The starting design is a 65-residue minibinder that lays its first strand alongside a strand of the target, while its third strand and helices cover the neighbouring surface. The target is a Card1-like endonuclease domain-containing protein from Helicobacter pylori, possibly just one domain of it.

Target sequence: MIKQNGIIDEKSLEKIKERKNLSNLLYEHRARIIPLYKRINDSHAKSETINICENNLKLFYKNHQVCVNIDGKEIKLRYSEDEDDFRKYIIGGWFEEYIYCELLELLDKQVIYDLRLNMILGVENTNAAQGDKHPIYAELDIAFSDGKNLYVVECKSGELKNKGVLTTLSTNTQIFGGANAKCILISIDGNLGQGLQEKVKILNIKFIFKDFKKILRIISITLGVDKLWRGVFITQTAFS

Starting binder: MVKVVKIKAKDKRSKKKWRTQYAILIDPKKTSDEEKRKIYLKLRKETDGFPFFTNSPELQKLAEK

This is the structural model for those sequences.
Amino acid sequence: MIKQNGIIDEKSLEKIKERKNLSNLLYEHRARIIPLYKRINDSHAKSETINICENNLKLFYKNHQVCVNIDGKEIKLRYSEDEDDFRKYIIGGWFEEYIYCELLELLDKQVIYDLRLNMILGVENTNAAQGDKHPIYAELDIAFSDGKNLYVVECKSGELKNKGVLTTLSTNTQIFGGANAKCILISIDGNLGQGLQEKVKILNIKFIFKDFKKILRIISITLGVDKLWRGVFITQTAFS
Amino acid sequence: MVKVVKIKAKDKRSKKKWRTQYAILIDPKKTSDEEKRKIYLKLRKETDGFPFFTNSPELQKLAEK
């Protein structure tokens, strides 16, 4: 139903909303899910289905049916996408969706615009001989606009192993948004090593590691997306 | 001077084709918020995506062609 979510279509938005409770459950029990990432990912290489049952945790995918039961709290849902897509969801995509769902509230209130999830950016190929093959320069977890600047959000639920991820995030953000673009790292793991802490500081990345709902609201106020933009769209949302 | 540069964007989650995303090259020291607002609203009305403002050297190079 959100008409200003940019490129993401209504069917994709419906799927994200349908599994919102699962994303919330995974966040609640993130300390148990995150250690399973390697095992779940490795099962793909072994052509094994996702089937985990141990320590009061059940996690299954079969024939577009998902069951997750953690300490007696059970979610069953129809998962319209295939097992490979569910695997990507369970090893990290759920956290991107968790943060995206929080940002949807800001989009609905017209605090932000053009909210996009998993966006691929390329430069237009003007050479007709290459057709529709545009060079890919970036894949962004979350992007949005405040009507002035581009904001890029990287969501990390697992271990931040590769220091190059931060450089790539900053470089891609500046290639498309310029020096004024805003670069945000939202991470479940707040324990960055000294080298990563310095890189975050040097690259001018806003690092967020807890109280995500509160911090995202504080970010919306700091963004300066003000009543001027809300006045243009007042009929779509309640005006505070 | 204000210039509009086209870049391509694609939603990884959907089968939709590449779409144009508009970048608006500005000198941030010389462009008022009122000017930004007018340009943004015009392009948003004419496109199905949000333009954004930038001073990116790479996109500036593309616009000079």

Binder K8, K10 and K12 form backbone hydrogen bonds with target G122, I120 and N118, and binder F52 and L59 rest against target F176. All structures and binding changes here are computed predictions, not measurements. Each step edits the baseline, the best binder so far.

Problem: Binder P51, in the third strand, has no lasting target contact, while L59, in the second helix, touches target F176. What does P51L+L59F do?

Solution: The pair is predicted to stabilize the complex and becomes the baseline. L51 makes a backbone hydrogen bond to target D114, and F59 spans target V123 and F176. Replacing proline frees a backbone NH, and a ring can cover more hydrophobic surface, so either edit could be responsible.

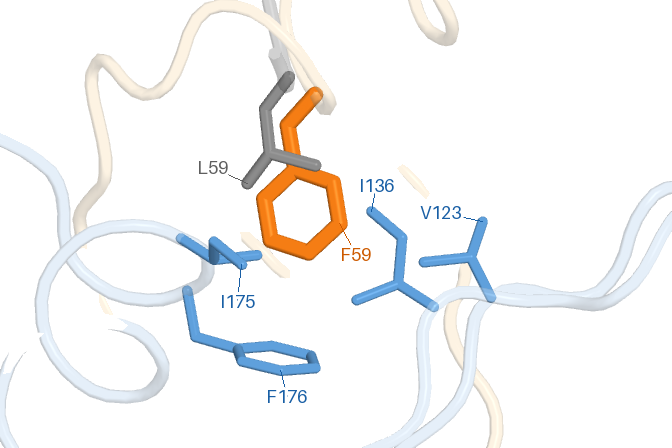
L59F beside target V123, I136, I175 and F176, with the old side chain gray, the new one orange and target residues blue. Here and below, any dashes link polar atoms that lie close in one sampled model; the text counts only contacts that most of the models share.

Problem: Binder D33 in the first helix and D48 in a loop form salt bridges with target K148 and K3, respectively. E58, in the binder's second helix, touches target I136. How does D33Q+D48W+E58M fare?

Solution: Predicted stability is about the same, so the baseline stays. Q33 and W48 still touch those lysines, without salt bridges, and M58 reaches target V123 and I175. New hydrophobic packing may offset the lost charge pairs.

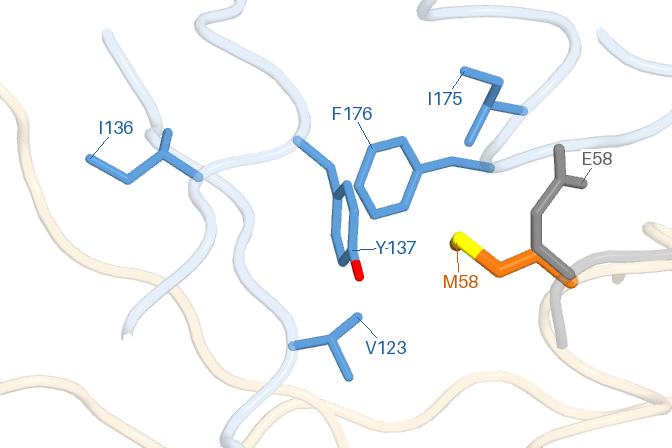
E58M with target V123, I136 and I175.

Problem: Binder loop residue R13 pairs with target E97 and hydrogen-bonds to target N118, though it lies near the like-charged target R19. Binder Y40, in the first helix, hydrogen-bonds to target D114. What follows from R13Y+Y40F?

Solution: These edits are predicted to destabilize the complex and are dropped. Y13 merely rests on target N118, while F40 still touches target Y113 and G147 but lacks the hydroxyl for its hydrogen bond. Lost polar contacts at either site could account for the result.

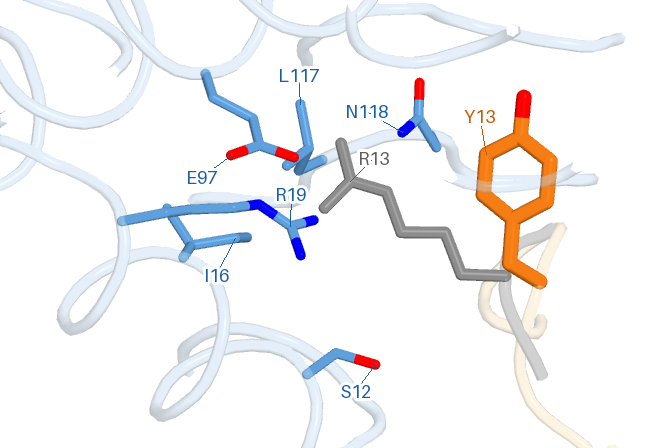
R13Y with target R19, E97 and N118.

Problem: Binder E58 lies against target I136. What happens with E58I alone?

Solution: The complex is predicted to be about as stable as before, and the edit is not kept. I58 touches the same isoleucine, suggesting that a hydrophobic side chain here adds little by itself.

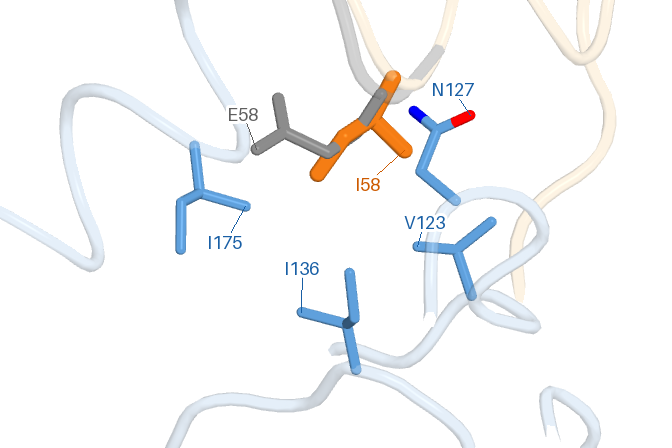
E58I near target V123, I136 and I175.

Problem: In the first strand, binder I7 contacts target V123. Does I7V make a difference?

Solution: Little changes in predicted stability, and the baseline stands. V7 still reaches target V123, so the extra carbon of isoleucine seems dispensable; both branched side chains suit a strand.

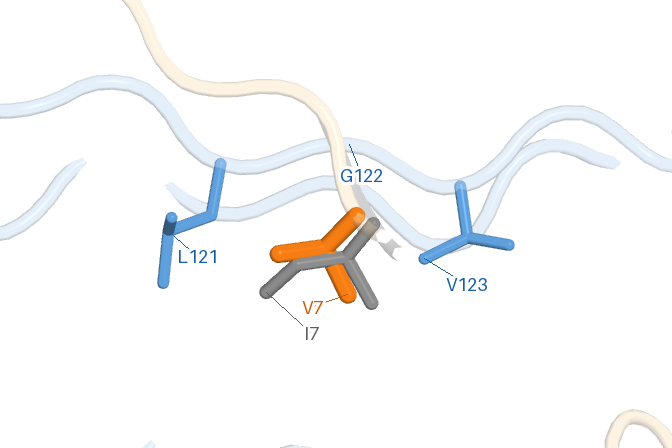
I7V beside target L121, G122 and V123.

Problem: Binder K8, in the first strand, pairs its backbone with target G122, and binder D33 has its salt bridge to target K148. What is the effect of K8F+D33A?

Solution: The prediction is a destabilized complex, so neither edit is retained. F8 preserves the backbone bond and touches target E124 and H134, whereas A33 only grazes target W229. Binder R37 also loses its hydrogen bonds to the target. A looser first helix may be the cause, though F8 could contribute.

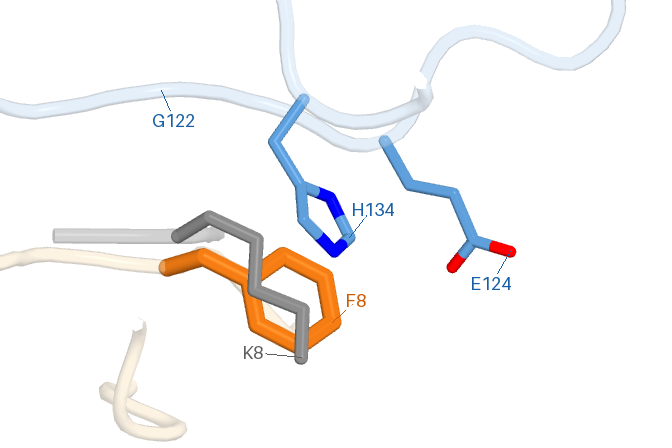
K8F with target G122, E124 and H134.

Problem: Binder R13 holds target E97 and N118, while binder loop residue G49 only brushes target D114 and R116. What comes of R13Y+G49N?

Solution: Predicted stability is essentially unchanged, and the baseline remains. Y13 scarcely reaches target N118, and N49 lightly touches target N5, D114 and R116. The arginine's salt bridge thus appears dispensable. This points toward Y40F as the costly part of R13Y+Y40F, unless N49 compensates here.

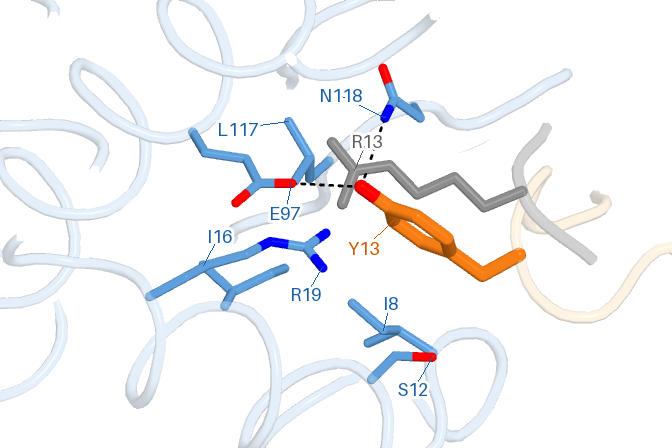
R13Y among target I16, E97, L117 and N118.

Problem: Binder F50, in a loop, sits against target D114, R116, M119 and L150. Binder F52, in the third strand, meets target L150 and F176. How does the complex respond to F50E+F52R?

Solution: The pair is predicted to destabilize it greatly and is discarded. The binder can no longer be placed reliably, so its new contacts are unknown. Charged groups probably fit poorly on the largely hydrophobic patch the rings covered, since burying a charge means stripping away its water.

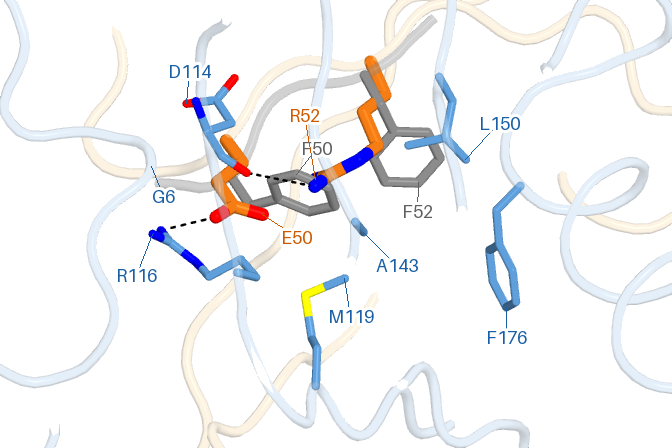
F50E+F52R with target D114, R116, M119, L150 and F176.

Problem: Binder F53, also in the third strand, lies on target G147 and K148. What does F53M bring?

Solution: This edit is predicted to stabilize the complex and joins the baseline. M53 touches only target K148, so the contacts do not explain the gain. A flexible side chain may simply fit this target loop more easily than a rigid ring.

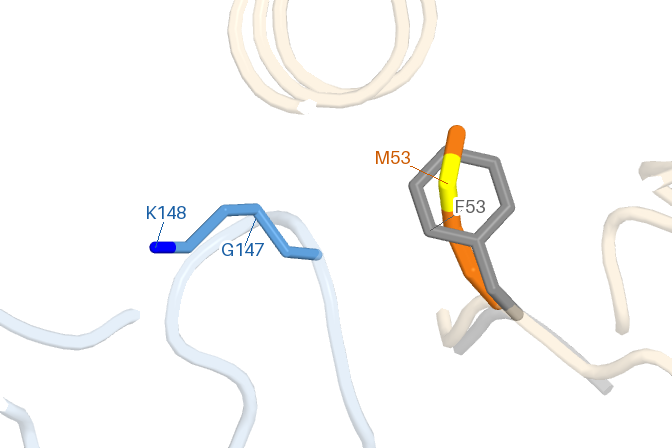
F53M beside target G147 and K148.

Problem: Binder loop residue N55 hydrogen-bonds to the backbone of target A179. How does N55D compare?

Solution: It is predicted to stabilize the complex and is carried forward. D55 bonds to the same backbone, with no new contact to explain the improvement. One possibility is that the negative charge suits the local electrostatics.

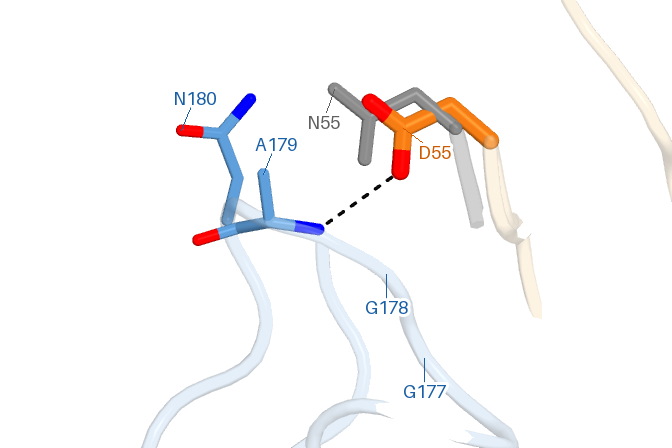
N55D with target G177, G178, A179 and N180.

Problem: Binder D55 now holds the backbone of target A179, and K65, at the binder's end, just brushes target E124. What about D55K+K65R?

Solution: A large destabilization is predicted, and the baseline is kept. K55 loses the hydrogen bond and only skims target G178, while R65 finds no lasting partner. Position 55 is the likelier cause, as a long positive side chain replaces a short hydrogen-bond acceptor, but neither edit is tested alone.

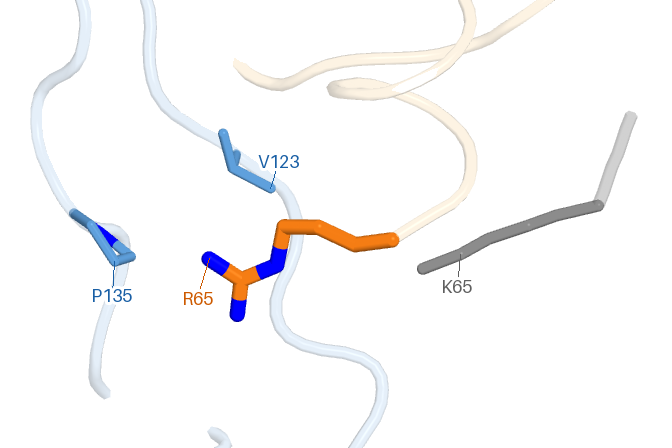
K65R near target V123 and P135, with the old binder laid onto the new pose.

Problem: Binder D11, in the first strand, hydrogen-bonds to target S12. Binder Q21, in the second strand, grazes target I8, and binder E58 now only skims target T126, I136 and I175. Where does D11S+Q21A+E58I lead?

Solution: Together they are predicted to stabilize the complex, giving a new baseline. S11 rests on target I7, A21 brushes target L121, and I58 meets target I136. Removing a negative charge near target D9 may help. E58I alone was neutral on an earlier baseline, but the credit here cannot be divided.

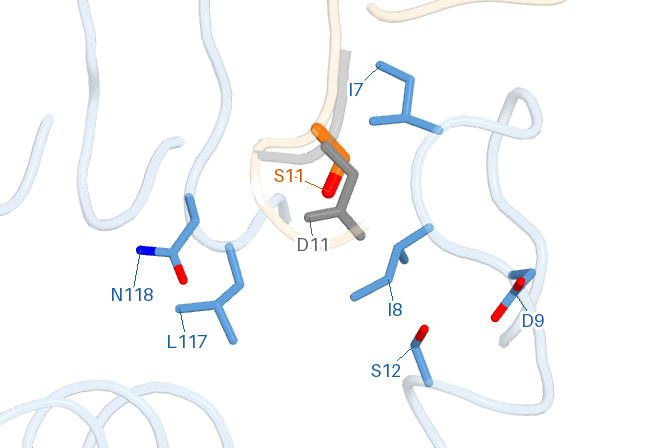
D11S with target I7, D9 and S12.

Problem: Binder R37, L41 and R44 line the first helix against target Y113. R37 also hydrogen-bonds to that tyrosine and the backbone of target D146, and R44 forms a salt bridge with target D114. What does R37K+L41F+R44S do?

Solution: Predicted stability holds roughly level, and the edits are set aside. K37 shifts to target G147 and K148, F41 stays on target Y113, and S44 hardly reaches target K3. Binder L51 regains a backbone hydrogen bond to target D114, which may help balance the lost arginine contacts.

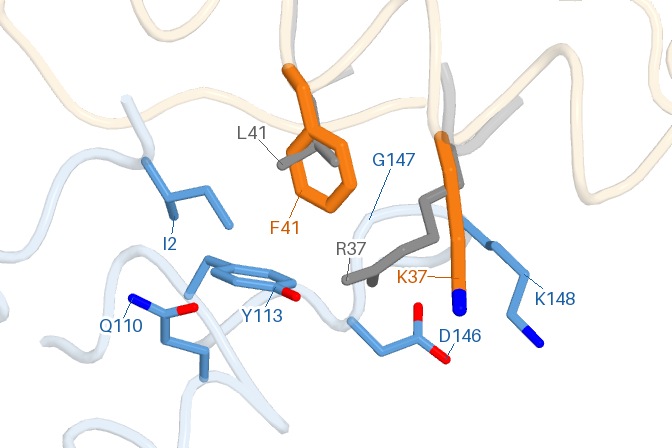
R37K+L41F with target Y113, D146, G147 and K148.

Problem: Binder L62, in the second helix, leans on target T126. Does L62V matter?

Solution: The edit is predicted to be about neutral and is not adopted. The shorter V62 makes only faint contact with target T126, suggesting that this contact contributes little.

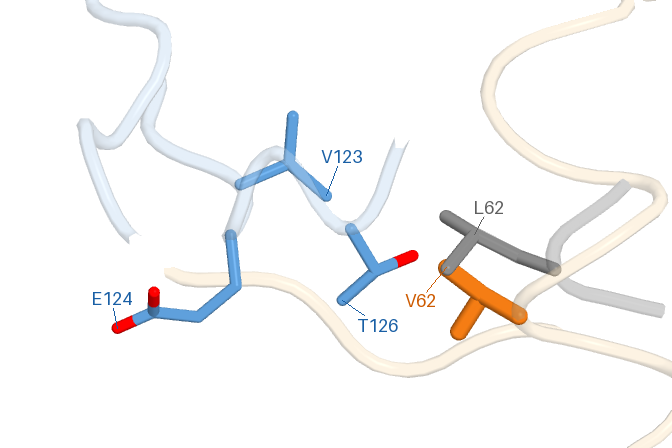
L62V near target V123, E124 and T126.

Problem: Binder D33 pairs with target K148, while binder Y40 and loop residue S56 hydrogen-bond to target D114 and the backbone of target I175, respectively. What results from D33P+Y40F+S56P?

Solution: The combination is predicted to destabilize the complex severely and is rejected. P33 still touches target K148, F40 target Y113, and P56 target I175, but their salt bridge and hydrogen bonds are gone. Packing apparently cannot replace all these polar links, and the prolines may also strain the backbone.

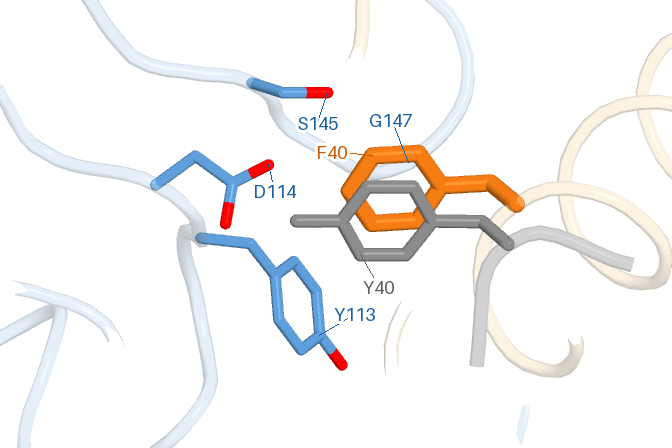
Y40F with target Y113, D114, S145 and G147.

Problem: Binder D33 pairs with target K148, binder F50 contacts a patch including target M119 and L150, and binder I58 touches target I136. How does D33N+F50Y+I58P turn out?

Solution: Destabilization is predicted, so the baseline stays. N33 trades its salt bridge for a hydrogen bond to the backbone of target G224, Y50 loses target L150, and P58 remains on target I136. The lost charge, a hydroxyl in a hydrophobic patch, or proline in a helix could each be responsible.

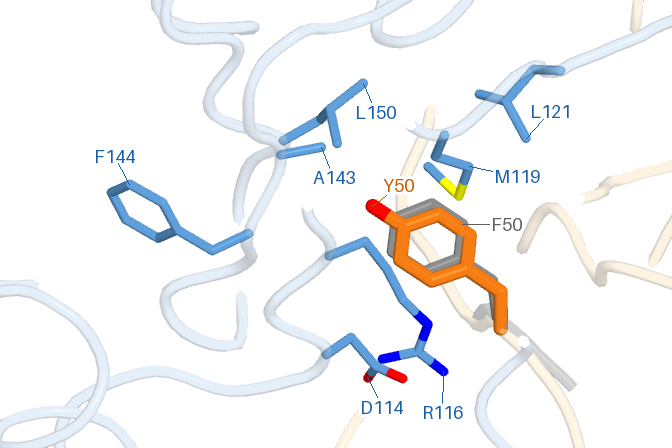
F50Y among target D114, R116, M119, L121 and L150.

The best design carries D11S+Q21A+P51L+F53M+N55D+E58I+L59F. It is predicted to form a far more stable complex than the starting binder, with a confidently modelled interface.

Final binder: MVKVVKIKAKSKRSKKKWRTAYAILIDPKKTSDEEKRKIYLKLRKETDGFLFMTDSPIFQKLAEK

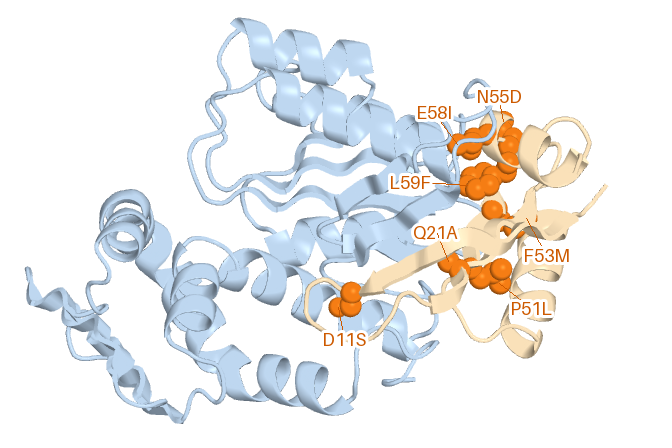
The whole final complex, with the target pale blue, the binder pale orange and side chains that differ from the start as orange spheres.

The predictions favor a binder that pairs the backbone of positions 8, 10 and 12 with target G122, I120 and N118, and covers the hydrophobic surface alongside. Phenylalanines at binder positions 50, 52 and 59 do this, together reaching target M119, L121, V123, L150 and F176. Methionine is preferred to phenylalanine at binder position 53, while leucine at 51 is supported only jointly with F59.

Around this core, the favored binders keep polar links: aspartate at 55 and serine at 56 for the target backbone, tyrosine at 40 for target D114, and aspartate at 33 for target K148. Of these, only the preference at 55 rests on a single edit. Binder positions 7, 13, 37, 41, 44, 58 and 62 appear more tolerant. Judging from combined edits, the predictions argue against charges at binder positions 50 and 52, lysine at 55, removing the hydroxyl at 40, and prolines at 33, 56 or 58.